# A nanobody interface on 6-carboxy-5,6,7,8-tetrahydropterin synthase

The target is 6-carboxy-5,6,7,8-tetrahydropterin synthase from Caldilineae. The site is a mostly helical surface on which hydrophobic side chains lie among acidic ones, and the binder is a 115-residue nanobody.

Target sequence: MYTLAIRRSFIAQRLPAAGGREGGLRSHHYLAEFMLEGEGLDSNGYLVDFEDLGVQVEAVIDAFRDQTLDEIDAFAGLHPSIELFSRILCQRLDDLLYAPNVAAISIKLWEDEQAWAAYDLERA

Starting nanobody: EVQLVESGGGLVQTGDSLRLSCAASGSLSSRAFWAWFRQAPGKQRELVARVYLADNIKYADFAKVRFTISRDTAKQTVYLQMSSLRPEDTAVYYCAVLTSDGSYWGQGTQVTVSS

Predicted starting complex, target first:
Amino acid sequence: MYTLAIRRSFIAQRLPAAGGREGGLRSHHYLAEFMLEGEGLDSNGYLVDFEDLGVQVEAVIDAFRDQTLDEIDAFAGLHPSIELFSRILCQRLDDLLYAPNVAAISIKLWEDEQAWAAYDLERA
Amino acid sequence: EVQLVESGGGLVQTGDSLRLSCAASGSLSSRAFWAWFRQAPGKQRELVARVYLADNIKYADFAKVRFTISRDTAKQTVYLQMSSLRPEDTAVYYCAVLTSDGSYWGQGTQVTVSS
């Protein structure tokens, strides 16, 4: 298995969790690390073109950058925890990524220096 | 909430040109990621071209010389100009757009190129 990873950071806003302390919207600095795995390389020796992957990851993140996550329908009215957000981000990359050599996509999503969640997806 | 409608497909002869259109209903960011895919009978869906922002365009190798993707942000519409069509270009062509709420796909438009 070949592995390739790419990281992007971005800011988005969310409300505090239900039952938590009262407060308004807060900005969160996320670090997203996408990891792609596969067994084959293309004719140029790439699992996936890294510049093209960068564009697609940026497009996924751009949909959330500077948004209020609580207002995004994909969260289905749930608190936008890093567990749920990691799944959504991973699925968004998988939705339109054309990379026939990639068999699996995973993400690690950090909301601060200490805490992260992960989501793993096998491609059909 | 976003719905995509492709148009412009049809039956043409080898060497002909076609222009496909894909119009979005509902509001999209001017920063939306758009793509054209195609699927021939018995084959997997494959990327034809994609555009992100004004100038970030990529083509599949088979499309690089003969096809041009473009967009009209004001009309929320993406186009695929196909030239020098060949029988192997026969497929259902789909447009897609990426949003925070998911990816949206059109119903597809059939392109058939006779020899």

Numbering runs sequentially along each chain and follows no antibody scheme. All structures and effects on binding described here come from computational prediction, with no laboratory measurement behind them.

At the start, the binder's CDR1 and CDR2 loops lie mainly along the target's D52 to D62 stretch. CDR3 reaches across target A63, I72 and R92, while framework residues cover target L96 and Y98. Each round makes one or more swaps in the best design so far.

## The helical face around target A59 and D52

Round 1 makes Y52L in CDR2, where the tyrosine lies against target V55, E58, A59 and D62 and hydrogen-bonds to D62. Predicted binding goes down sharply, and no reliable pose emerges. Leucine lacks both the broad ring and the hydroxyl, so hydrophobicity alone is probably insufficient here.

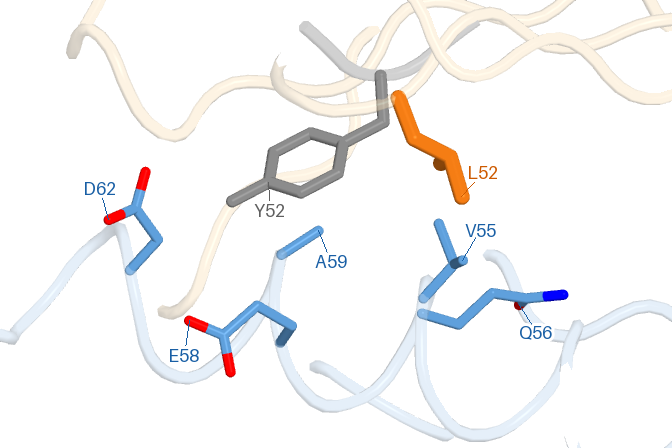
Y52L is overlaid on the earlier pose near target V55, E58, A59 and D62, with the old side chain gray, the new one orange and target residues blue. Throughout, dashed lines are the polar contacts of just the one model drawn; the text follows the consensus of the predictions, so the two can differ.

Round 2 makes T99Y in CDR3, replacing a threonine that only grazes target A63 and R92. This swap greatly weakens modelled binding. The binder cannot be placed with confidence, possibly because the loop has no room for an aromatic ring at this point.

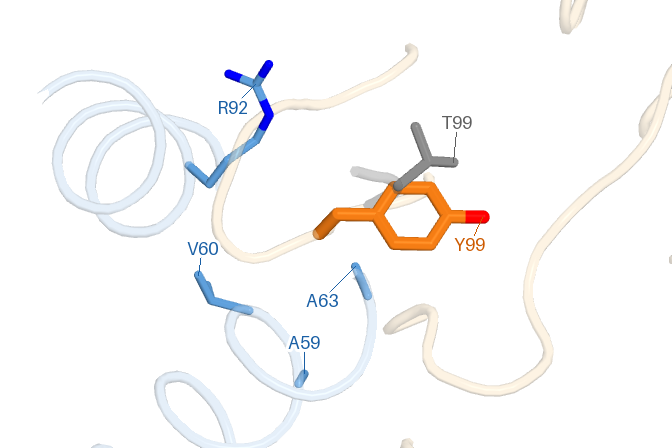
T99Y is overlaid on the earlier pose beside target A59, V60, A63 and R92.

Round 3 makes F33M in CDR1, where phenylalanine rests on target Q56, A59 and L96. Predicted recognition of the target is better, and the swap is kept. Methionine retains target A59 and L96, while binder R50 moves from target V55 to Q56. A flexible hydrophobic chain may fit this space more easily than a rigid ring.

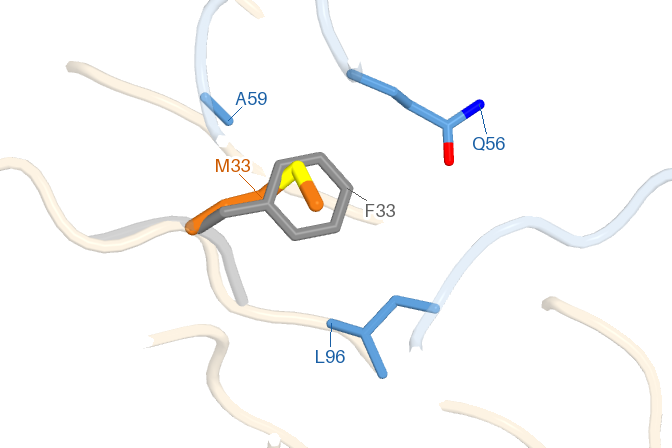
F33M is shown with target Q56, A59 and L96.

Round 4 makes K58Y in CDR2, whose lysine lies against target D52. The swap is predicted to weaken binding substantially. Tyrosine still touches D52, but the pose shifts and binder S103 loses its backbone hydrogen bond to target D95 and its contact with target L96. A positive charge at this acidic edge may help orient the whole binder.

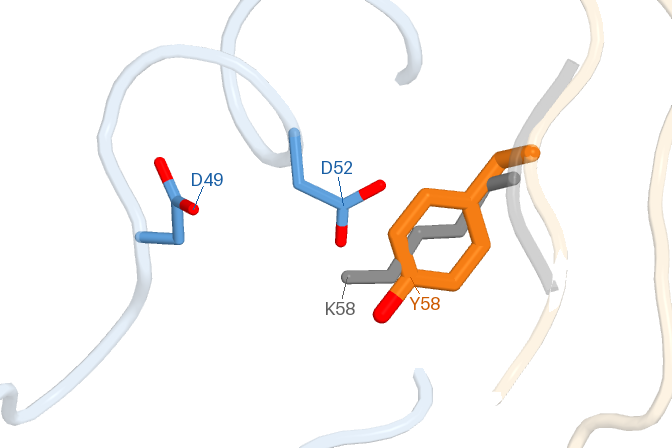
K58Y is shown beside target D49 and D52.

## CDR3 and the surface from target A63 to L96

Round 5 combines L98I, D101G and S103R in CDR3. The leucine contacts target A59, V60 and R92; the aspartate hydrogen-bonds to target R92 and the backbone of D73 and A74; the serine meets target D95 and L96. Together the swaps shift predicted binding very unfavorably, leaving no trustworthy pose. Altered branching, a more flexible loop or arginine's bulk could each contribute.

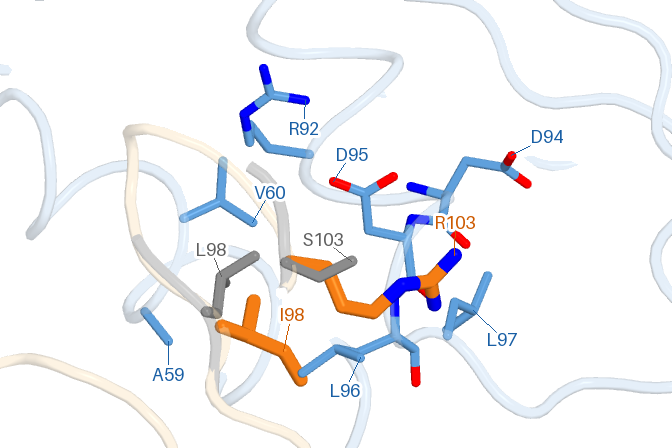
L98I and S103R are overlaid on the earlier pose near target A59, V60, R92, D95 and L96.

Round 6 makes S100M. The serine sits against target A63, F64 and I72, with a backbone hydrogen bond to target R92. The variant is expected to be a much looser binder. Methionine reaches target Q67 but gives up F64, and neighboring binder D101 loses its bond to target A74. The longer chain is probably too large for this niche.

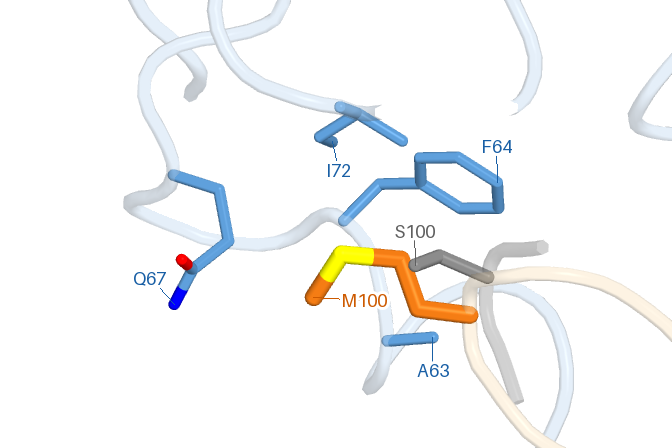
S100M is shown among target A63, F64, Q67 and I72.

Round 7 makes L98M, at the leucine resting on target A59, V60 and R92. Computed binding goes up, and L98M joins F33M in the best design so far. Methionine keeps those contacts and adds target L96, which binder S103 no longer touches. Its unbranched chain plausibly follows this hydrophobic surface more closely.

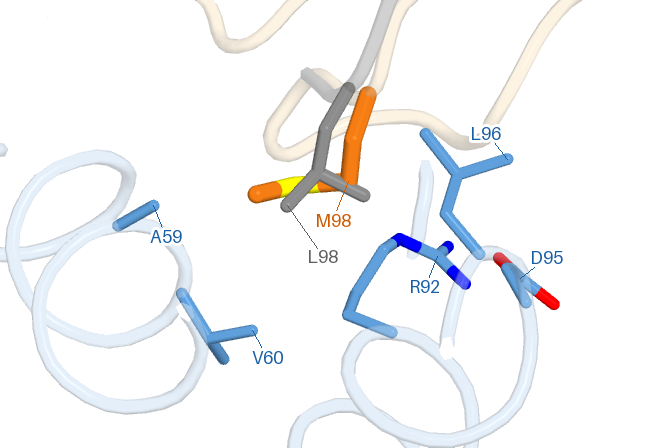
L98M is shown with target A59, V60, R92 and L96.

Round 8 combines A96L, V97M and D101H. Binder A96 touches target L96, binder V97 only brushes it, and binder D101 bonds to target D73, A74 and R92. These CDR3 swaps strongly weaken predicted binding. The new leucine still meets target L96, but M97 has no stable partner, histidine barely reaches the aspartate's partners, and binder M98 loses target A59. Lost hydrogen bonds and crowding are both plausible causes.

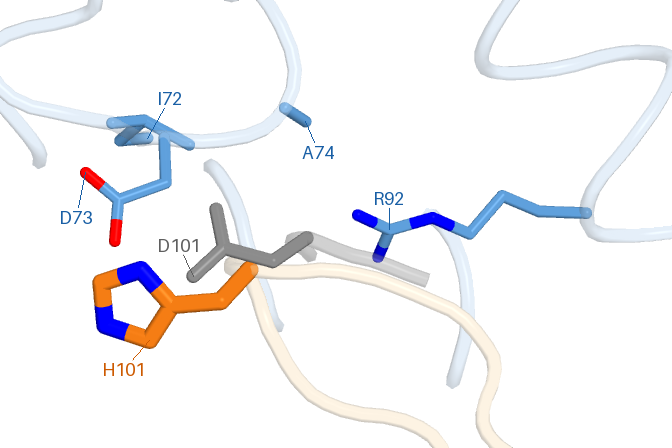
D101H is shown beside target I72, D73, A74 and R92.

Round 9 makes S103T, where serine touches and hydrogen-bonds to target D95. Modelled recognition is about the same, and the swap is not retained. Threonine preserves the bond and reaches target L96, while binder A96 loses that contact, suggesting an even trade.

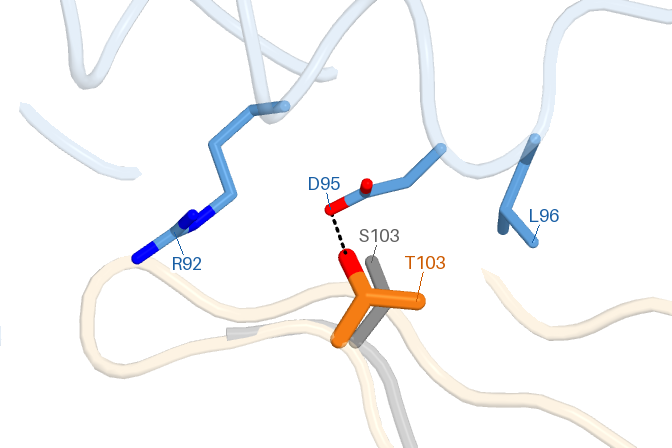
S103T is shown with target R92, D95 and L96.

Round 10 makes S100A, at the serine beside target A63, F64 and I72. This is predicted to leave binding essentially unchanged, so serine stays. Alanine keeps the same neighbors and the backbone bond to target R92, which implies that the hydroxyl is dispensable.

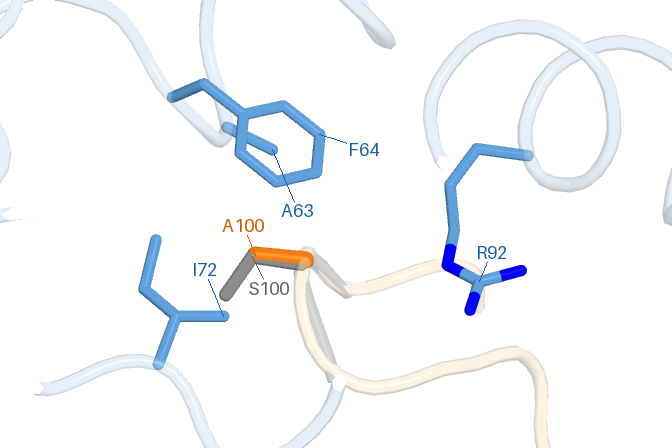
S100A is shown among target A63, F64, I72 and R92.

Round 11 combines A32N, S100A and S103T. Binder A32 in CDR1 has no stable target contact, while the serines face the target's A63 niche and D95, respectively. The combination shifts computed binding favorably, and all three swaps are carried forward.

A100 and T103 make the contacts they make singly, and N32 has no steady partner. Binder R31 gains packing against target D62 and binder F37 against target Y98, although binder K58 loses a salt bridge to target D49 and binder A96 leaves target L96. Since neither serine swap helps alone, N32 may act indirectly or the swaps may cooperate; the contacts do not decide between these explanations.

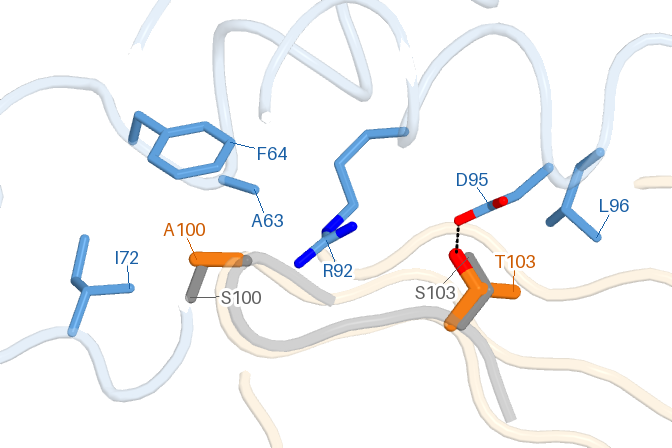
S100A and S103T are shown with target A63, F64, I72, R92, D95 and L96.

## The CDR3 tip beside target R92 and D73

Round 12 makes T99P, at a threonine that now has a backbone hydrogen bond to target R92. The prediction is for a far looser binder. That bond survives, but binder M98 loses target A59, binder D101 loses its bond to target D73, and binder F37 leaves target Y98. Proline's constrained backbone may distort the surrounding loop.

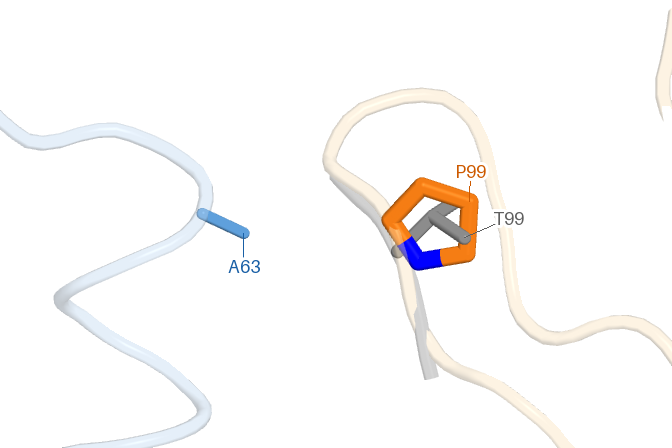
T99P is shown near target A63.

Round 13 makes T99A, trimming the same threonine beside target R92. Predicted binding falls. Alanine only skims R92 without the hydrogen bond, and binder M98 also loses contact with that arginine. Taken with the tyrosine and proline variants, this suggests that threonine supports the loop's shape despite touching little itself.

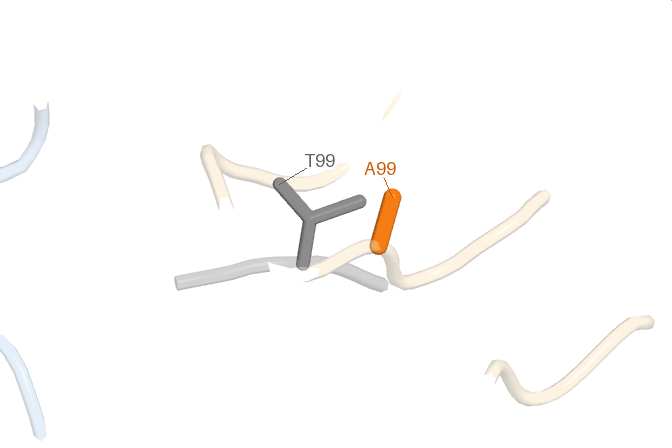
T99A is shown with no target residue near enough to be drawn.

Round 14 makes D101K. The aspartate rests against target D73 and bonds to its backbone, despite their like charges, and also has a backbone bond to target R92. The charge reversal weakens modelled binding. Lysine retains only the R92 bond, so the short aspartate's fit and hydrogen bond apparently outweigh the repulsion.

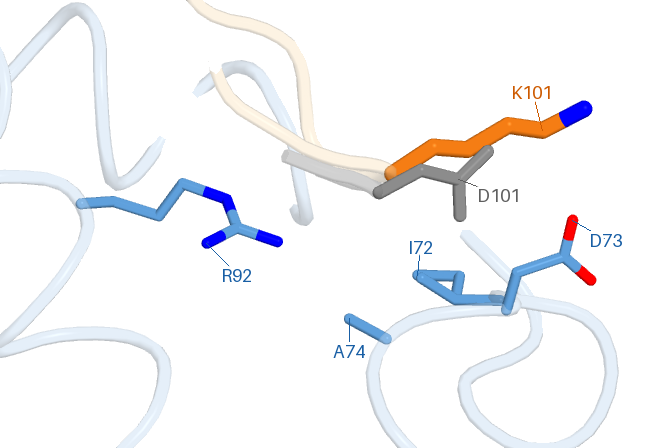
D101K is shown beside target I72, D73, A74 and R92.

Round 15 combines M33E, M98L and A100G. Binder M33 contacts target A59 and L96, binder M98 contacts target A59, V60 and R92, and binder A100 occupies the target's A63 niche. Predicted recognition is far poorer, with no dependable pose. A charge in a hydrophobic patch, the reversal of L98M and the loss of alanine's methyl group may all matter, but their shares cannot be separated.

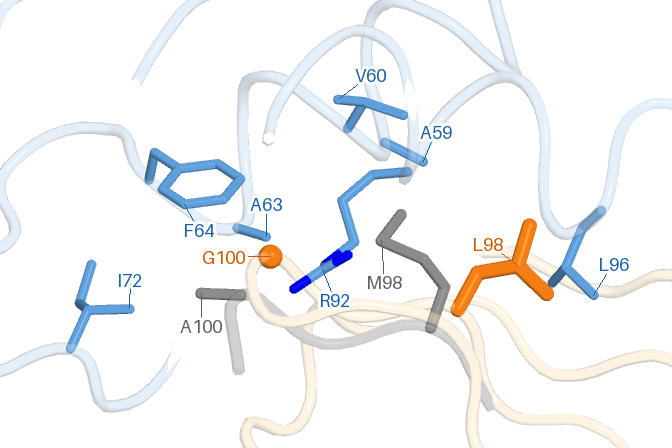
A100G and M98L are overlaid on the earlier pose near target A59, V60, A63, F64, I72 and R92.

Round 16 makes G102Y, at a glycine in only glancing contact with target R92. Binding is predicted to stay about level, and glycine remains. Tyrosine likewise just brushes R92, probably because its ring points away from the interface.

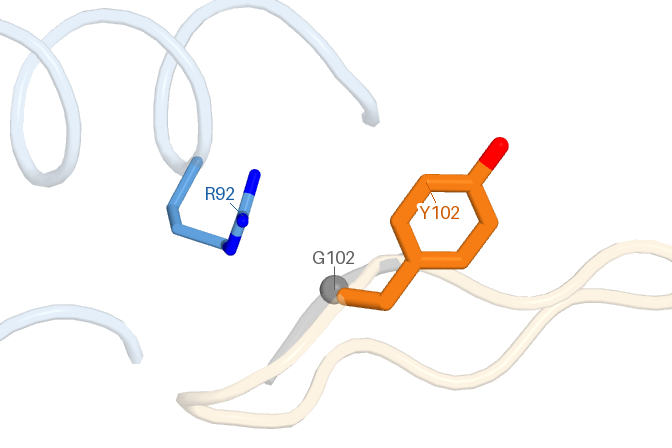
G102Y is shown beside target R92.

## The acidic contacts at target D62 and D73

Round 17 makes Y52R, replacing the tyrosine that spans target V55, E58, A59 and D62. Computed binding shifts very unfavorably, and no convincing pose forms. Although the helix is acidic, arginine fares as poorly as leucine, which suggests that this position depends on tyrosine's ring, its hydroxyl or both.

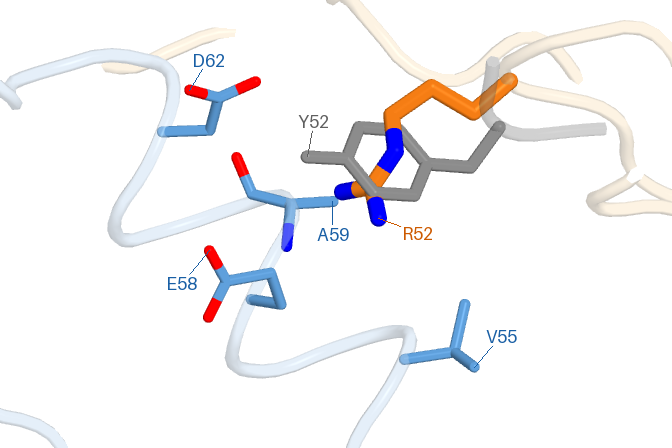
Y52R is overlaid on the earlier pose beside target V55, E58, A59 and D62.

Round 18 combines R31H, T99D and D101W. Binder R31 forms a salt bridge with target D62, binder T99 bonds to target R92, and binder D101 bonds to target D73 and R92. The variant is expected to bind far more loosely. Both R92 bonds persist, but histidine scarcely reaches D62 and tryptophan leans on D73 without bonding to it. The lost polar contacts are a likely cause, though no single swap can be blamed.

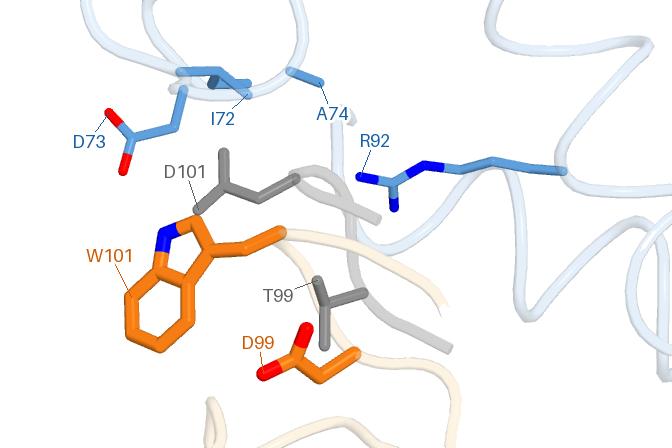
D101W and T99D are shown with target I72, D73, A74 and R92.

## The interface as a whole

The best design overall comes from round 11 and carries A32N, F33M, L98M, S100A and S103T. It is predicted to bind far better than the starting nanobody, and its interface is modelled with confidence.

Final nanobody: EVQLVESGGGLVQTGDSLRLSCAASGSLSSRNMWAWFRQAPGKQRELVARVYLADNIKYADFAKVRFTISRDTAKQTVYLQMSSLRPEDTAVYYCAVMTADGTYWGQGTQVTVSS

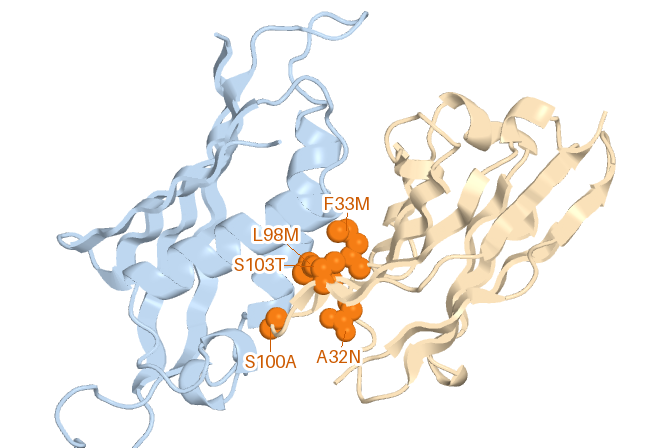
The final complex shows the target in pale blue and the binder in pale orange, with side chains that differ from the start as orange spheres.

The predictions favor flexible hydrophobic side chains over target A59, V60 and L96, with methionine preferred at binder positions 33 and 98. They favor tyrosine at binder 52 against the acidic helix, and appear to favor positive charges at binder 31 and 58, facing target D62 and D52. Binder framework residues F37, E46, L47 and W105 cover target L96 and Y98, though their preferences remain untested.

In CDR3, the favored pattern is threonine at 99, a small alanine or serine at 100, aspartate at 101 to bond with the backbone of target D73, and serine or threonine at 103 to bond with target D95. Binder position 102 tolerates a ring without benefit. The predictions argue against bulk at 100, against replacing Y52 or T99, and against choosing a residue for its opposite charge alone when that sacrifices close packing or a hydrogen bond.